User: The target is cytochrome c from Neisseria lisongii.

Target sequence: MNKYCLSALLLCMIAGCSGQDRAEEPADFQTASAQQTEWSVGEQIYQTNCAACHGTNGEGKGDNFPPLAQSDYIAGKPQAVIQAMVKGINGKITVNGKTYDNFMPASVLNDEDTAQVTNYIINRLNNGNSNISAAEVAAERSK

Starting minibinder: MPKVEIEIAQARRNEKGKVSVFLRYRPKNGSKVHYNVFFVFDKKGELEEEGVLEIQEEHYDELFEIAYELYKEYKENQ

Predicted complex (target, then binder):
């Protein structure tokens, strides 16, 4: 119950708290309001369009939805992510040694949103440094 | 009365008789946001897996009913 006094003091804590620079990652950042205001465009697209199947953290689900995080299919391969999104996947793929045999529909996201979520998937979920542009998505779509 | 608007509905039956159903929908609650859900039915028609977030639970029954109708349509073909 004493923590709930501090919940009422969240207004005071965040007002007097100095964790605004890089400390946004710690416990203070875990509040729902911080989450709502700190998501990048790529993360917002991911949570709205991808997380239902692939998990909020890209962990995958069961035998039908492969992981997007820490994935040998994805890490360092932004073009593979773009192709999966613009053309969909139909049939068997192997991810981290496990075979998945389902379909993933082609995305209806535009090129800019596709670029943003591709960069999020590569960078935040696979420790990469992709900087895919909408033009690069358009080039992949043409192939 | 439907509480969701379906933008995209797709289903596929694989060679083993599994039917996967993808729905993209918008809640009819003033929201402009579309969400994706996915239902996987095994060859016996039992739900094997679902791609649904907990925040979508309000519309789950309607989405499942829509998905099951597509399963019935696709279990014989495709």

All structures here are modeled, so every effect on binding is a prediction, not a measurement.

How's binding affected by G to K at position 51, in the binder's fourth strand?

Expert: Negatively, and the predicted loss is large. G51 only grazes the target's A52, C53, K61 and F65. Lysine presses against C53, and hydrogen bonds to target N49 and N64 are lost elsewhere, suggesting little room for a long side chain.

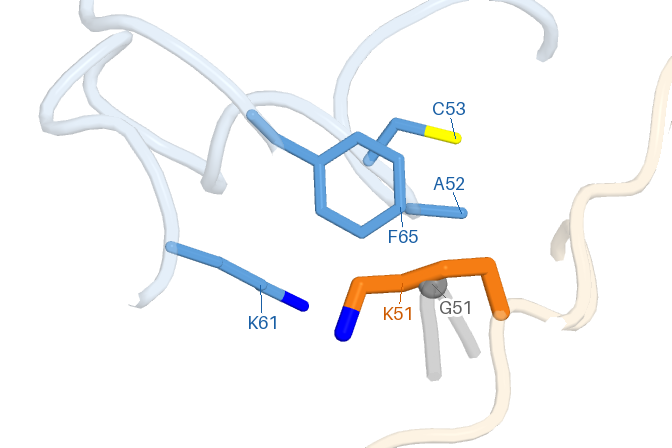
G to K at position 51, with the old residue gray, the new one orange, and target A52, C53, K61 and F65 blue. Throughout, dashed lines are the polar contacts of just the one model drawn; only those that persist from model to model count as bonds in the text.

User: Does combining N to S at position 36, V to Q at 40 and G to I at 51 help or hurt?

Expert: It hurts predicted binding. On the third strand, serine loses N36's hydrogen bond to the target's N49 backbone, while glutamine trades packing against target N64 for a hydrogen bond. Isoleucine meets target A52, C53 and F65, and the binder shifts. Crowding at 51 is again plausible, though the effects can't be separated.

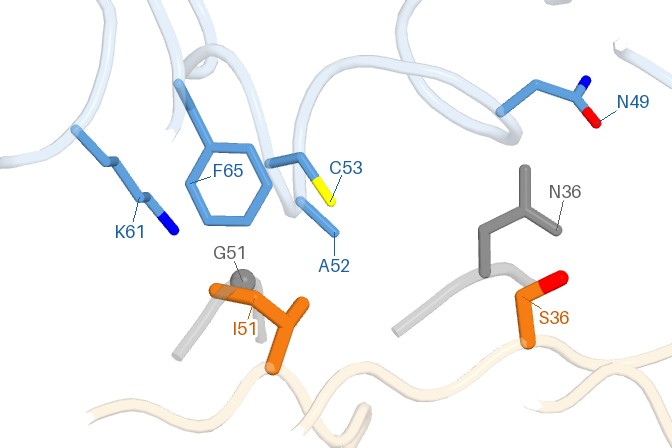
G to I at position 51 and N to S at 36, with target N49, A52, C53, K61 and F65.

User: True or false: F to L at position 22, in the second strand, would favor binding.

Expert: False; it is predicted to disfavor binding strongly. Both side chains rest against target F103 and P105, though binder E49 stops packing against target N64. The aromatic ring may fit better, but the contacts hardly explain such a drop.

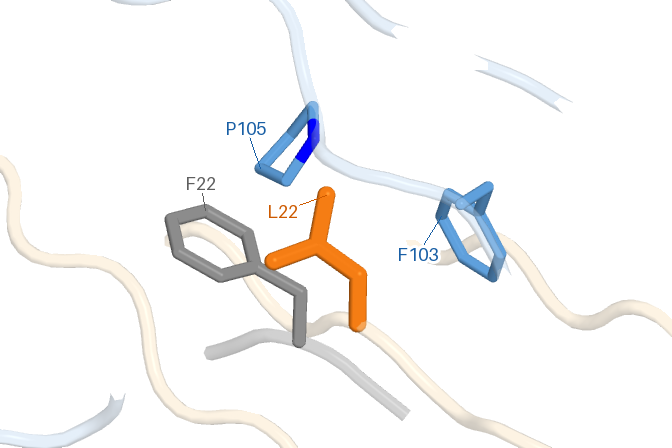
F to L at position 22, beside target F103 and P105.

User: Is binding worse or better with Q to R at position 10 and E to D at 48?

Expert: Worse, in the prediction. On the first strand, arginine packs against target F103, which glutamine only brushed. On the fourth, the shorter aspartate loses E48's hydrogen bond to target N64. The binder repositions, gaining contact with target D101 but losing hydrogen bonds to N49.

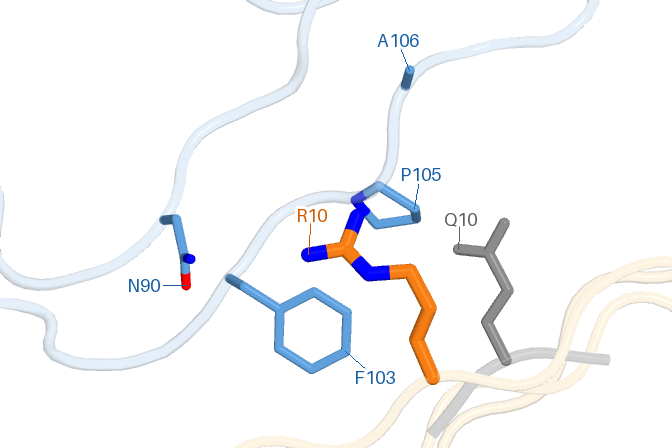
Q to R at position 10, with target N90, F103, P105 and A106.

User: How's binding affected by I to L at position 8, in the first strand?

Expert: Positively, as modeled, making this mutant the current lead. Isoleucine touches target V108, whereas leucine meets P105, perhaps because its branching suits that nonpolar ring. Binder R24 switches its hydrogen bond from target N49 to the A106 backbone, and binder E49 loses one to target N64.

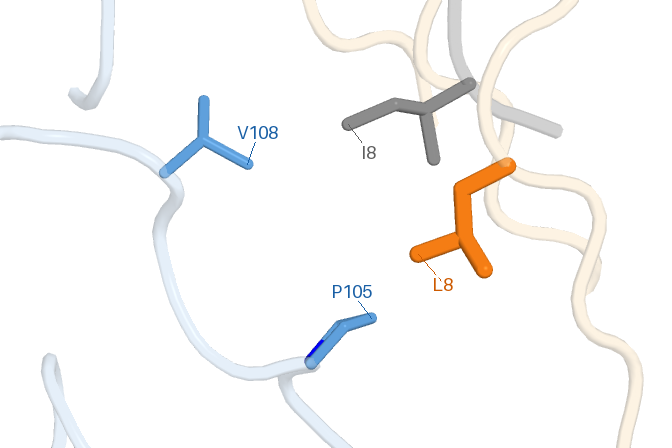
I to L at position 8, near target P105 and V108.

User: Does F to M at position 38, with Y to R at 71, help or hurt?

Expert: It helps in the model, and both replacements join the current lead. On the third strand, methionine keeps phenylalanine's contacts with target F65 and F103 but drops C53 and N102. Binder N14 and E49 gain hydrogen bonds to the target backbone at D101 and G62, respectively. A flexible chain may settle better against the two rings. Helix position 71 has no stable target contact either way, but could still contribute.

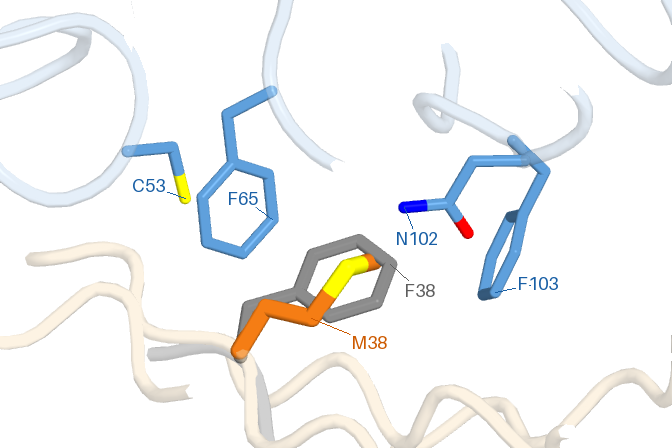
F to M at position 38, with target C53, F65, N102 and F103.

User: True or false: relative to the current lead, F to A at position 22 would favor binding.

Expert: False; it is expected to disfavor binding. Alanine still touches target F103 and P105, with less surface to offer. Size alone seems an incomplete explanation, since the larger leucine cost more in the starting design.

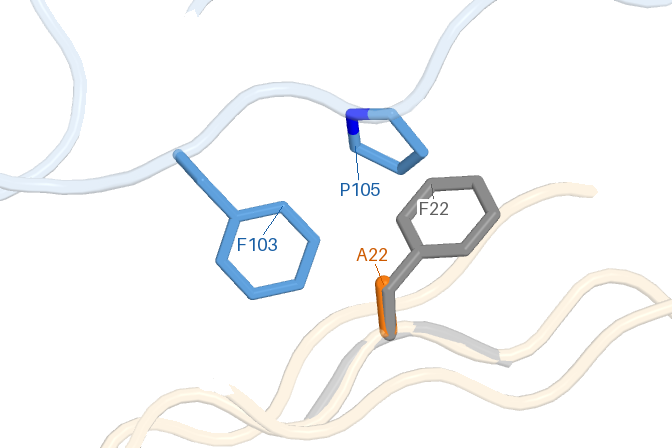
F to A at position 22 beside target F103 and P105, with the old binder overlaid on the new pose.

User: Is binding worse or better with R to K at position 12, E to P at 15 and V to E at 52?

Expert: Much worse, by prediction. On the first strand, lysine keeps arginine's contact with target F103 but not N90. In the loops, proline removes E15's salt bridge to target K92, and position 52 loses its backbone hydrogen bond with target A52. Any of these losses could matter.

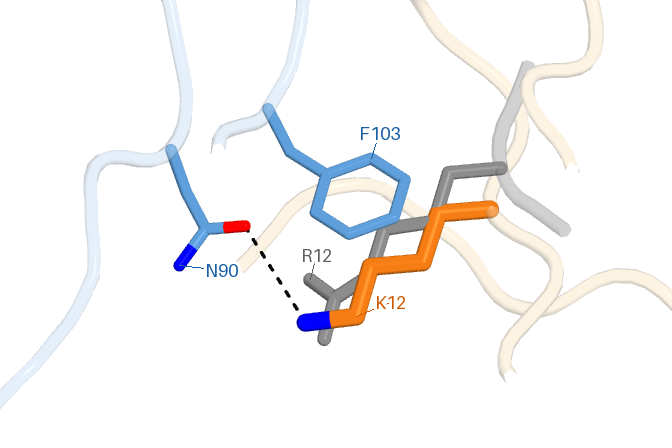
R to K at position 12, with target N90 and F103.

User: How's binding affected by M to F at position 38, E to D at 48 and Q to F at 56?

Expert: Very negatively, in the model. Phenylalanine contacts target F65 and F103 as methionine does, aspartate again loses the hydrogen bond to target N64, and helix position 56 gives up a faint contact with target A52. Binder K18 and V52 also lose their hydrogen bonds to the target. No single replacement can be blamed.

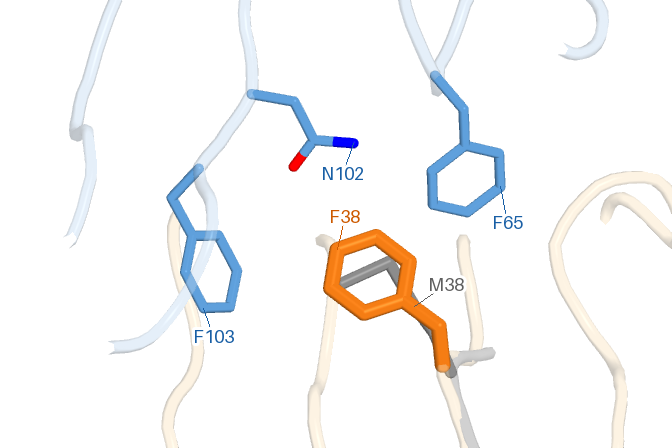
M to F at position 38 near target F65, N102 and F103, with the old binder overlaid on the new pose.

User: Does combining L to D at position 53, I to K at 55 and H to Y at 59 help or hurt?

Expert: It helps predicted binding, so all three enter the current lead. Loop residue D53 keeps leucine's contact with target A52 but not A51. In the helix, K55 donates a hydrogen bond to the target's Q47 backbone, where isoleucine made no lasting contact, while position 59 stays off the interface. Binder N36 gains a backbone pairing with target T48, and binder R24 regains target N49. This polar network may explain the gain, though no replacement is isolated.

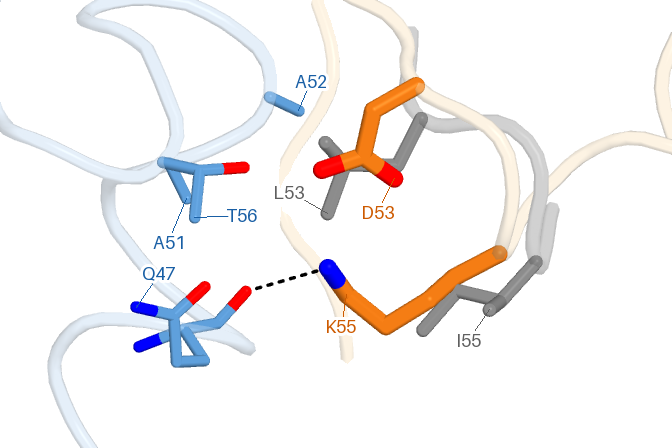
L to D at position 53 and I to K at 55, with target Q47, A51, A52 and T56.

User: True or false: E to I at position 50, in the fourth strand, would favor binding.

Expert: False; modeled binding weakens. Glutamate only skims target K61 and F65. Isoleucine's backbone hydrogen-bonds to K61, but binder V33 and N36 lose contacts around target T48 and N49, which may outweigh that.

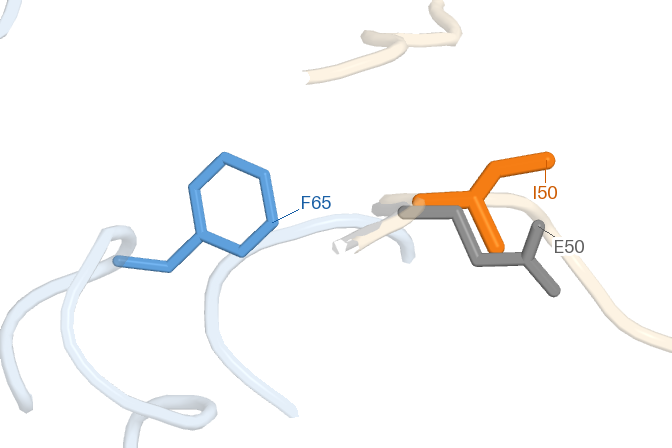
E to I at position 50, beside target F65.

User: Is binding worse or better with F to R at position 22, N to I at 36 and E to P at 50?

Expert: Far worse, as computed. Arginine keeps the contact with target P105 and adds a hydrogen bond to the A106 backbone. Isoleucine retains the backbone pairing with target T48 but loses asparagine's hydrogen bonds to N49. Proline, like glutamate, hardly meets the target, though it could distort its own strand.

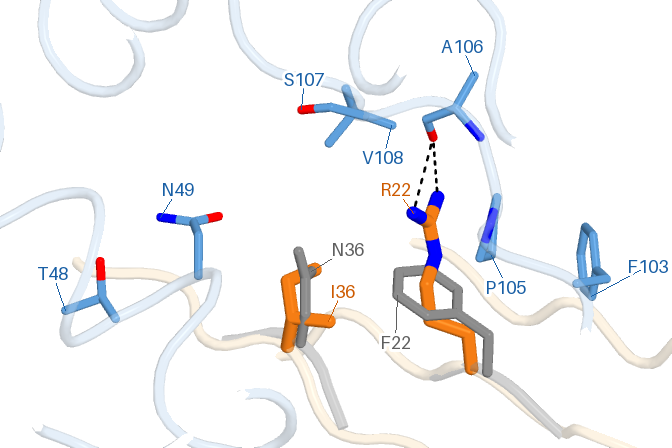
N to I at position 36 and F to R at 22, with target T48, N49, F103, P105 and A106 among the residues drawn.

User: How's binding affected by Q to E at position 10 with F to A at 22?

Expert: Negatively, the prediction says. Position 10 still touches target F103, and alanine meets both F103 and P105, where phenylalanine met only P105. Elsewhere, contacts with target T48 and N49 are lost. The result agrees with the earlier alanine mutant, leaving glutamate's share unclear.

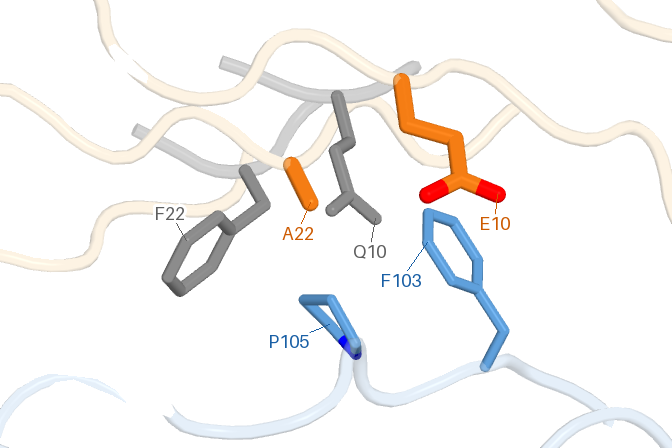
F to A at position 22 and Q to E at 10, with target F103 and P105.

User: Does E to L at position 49, in the fourth strand, help or hurt?

Expert: It is predicted to hurt. E49 hydrogen-bonds to the target backbone at G62, D63 and N64, and to N64's side chain. Leucine still lies against this loop, but its side chain cannot accept hydrogen bonds, so packing alone appears insufficient.

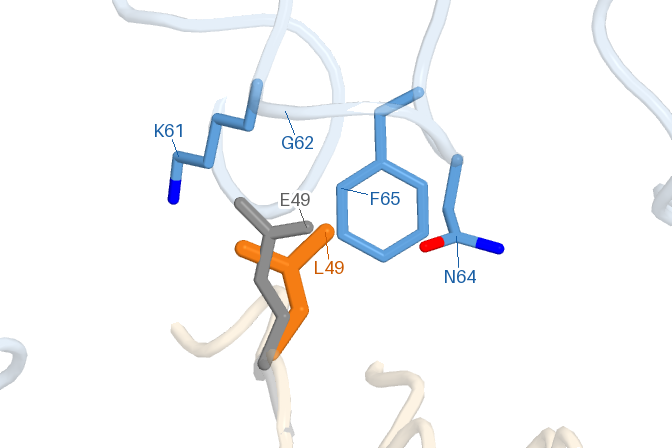
E to L at position 49 near target K61, G62, N64 and F65, with the old binder overlaid on the new pose.

User: True or false: Q to V at position 10, with N to H at 77, would favor binding.

Expert: False; predicted binding is about the same, and the current lead stays. Valine rests against target F103 as glutamine does. Near the binder's end, histidine loses only glancing contacts with target N90 and G91.

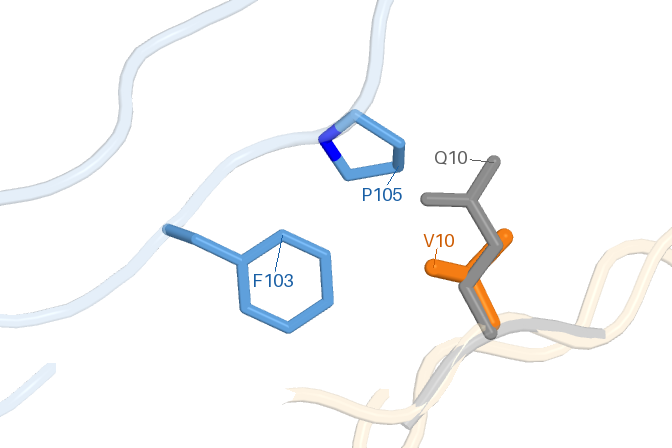
Q to V at position 10, beside target F103 and P105.

User: Is binding worse or better with M to F at position 38, E to G at 49 and E to K at 76?

Expert: Much worse, as modeled. Phenylalanine adds contacts with target C53 and P105, but glycine gives up E49's packing and hydrogen bonds along the target loop around N64. Loop position 76 makes no stable contact either way. Losing E49 probably contributes, given the leucine result.

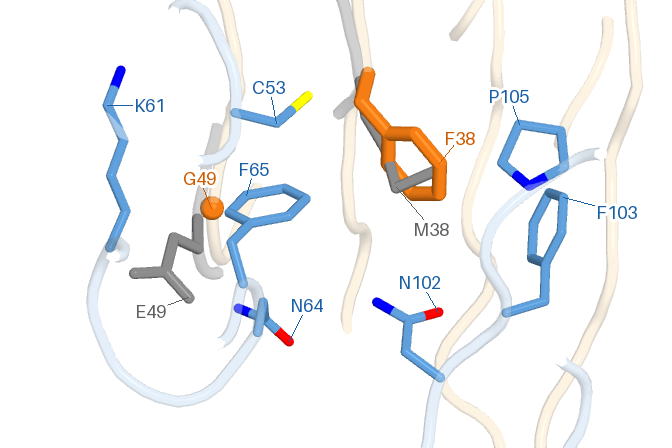
M to F at position 38 and E to G at 49, with target C53, K61, N64, F65, N102, F103 and P105.

User: How's binding affected by E to P at position 49?

Expert: Negatively, by a wide predicted margin. Proline merely brushes target N64 and F65, without glutamate's hydrogen bonds. Backbone pairings with target T48 and A52 also vanish, suggesting a disturbance beyond this position.

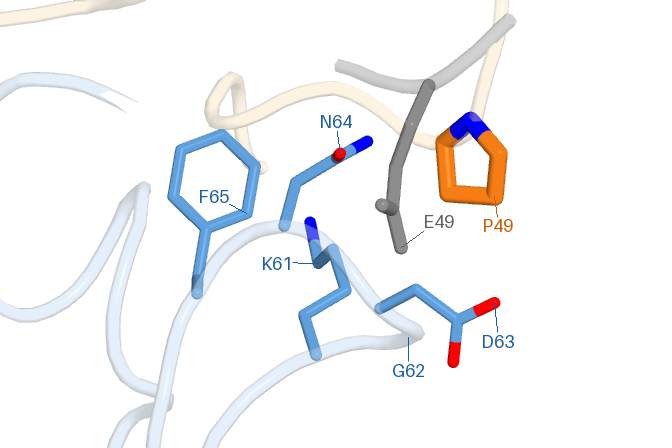
E to P at position 49, with target K61, G62, D63, N64 and F65.

User: Which design comes out best, and what does this target want from a binder?

Expert: The best carries I to L at position 8, F to M at 38, L to D at 53, I to K at 55, H to Y at 59 and Y to R at 71. It is predicted to bind far better than the starting design, with a confidently modeled interface.

Final sequence: MPKVEIELAQARRNEKGKVSVFLRYRPKNGSKVHYNVMFVFDKKGELEEEGVDEKQEEYYDELFEIAYELRKEYKENQ

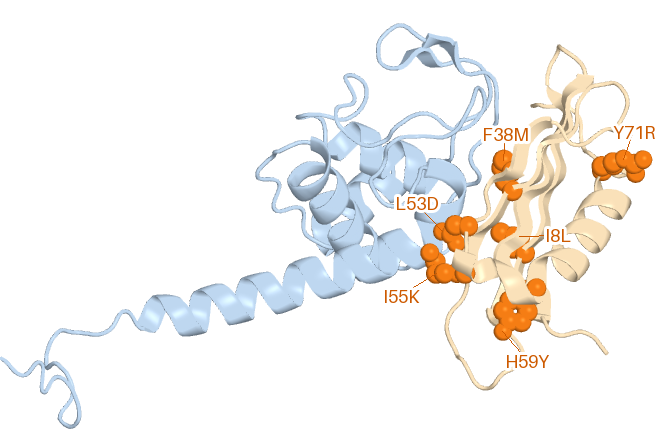
The final complex, with the target pale blue, the binder pale orange and side chains that differ from the start as orange spheres.

The predictions favor nonpolar packing flanked by hydrogen bonds. For packing, they favor the binder's aromatic F22 against target P105, leucine at 8, and probably flexible M38 against target F65 and F103, although position 38 never changes alone. Glycine at 51 appears to leave room for a close approach.

Among polar contacts, the clearest preference is glutamate at 49, bonding to the target's G62 to N64 loop. Combined mutants give more tentative support to binder E48 at target N64, N36 at target T48 and N49, K55 at target Q47, R12 at target N90, E15 at target K92, and the V52 backbone at target A52.

The predictions argue against bulky residues at binder position 51, removing the ring at 22, and putting leucine, glycine or proline at 49.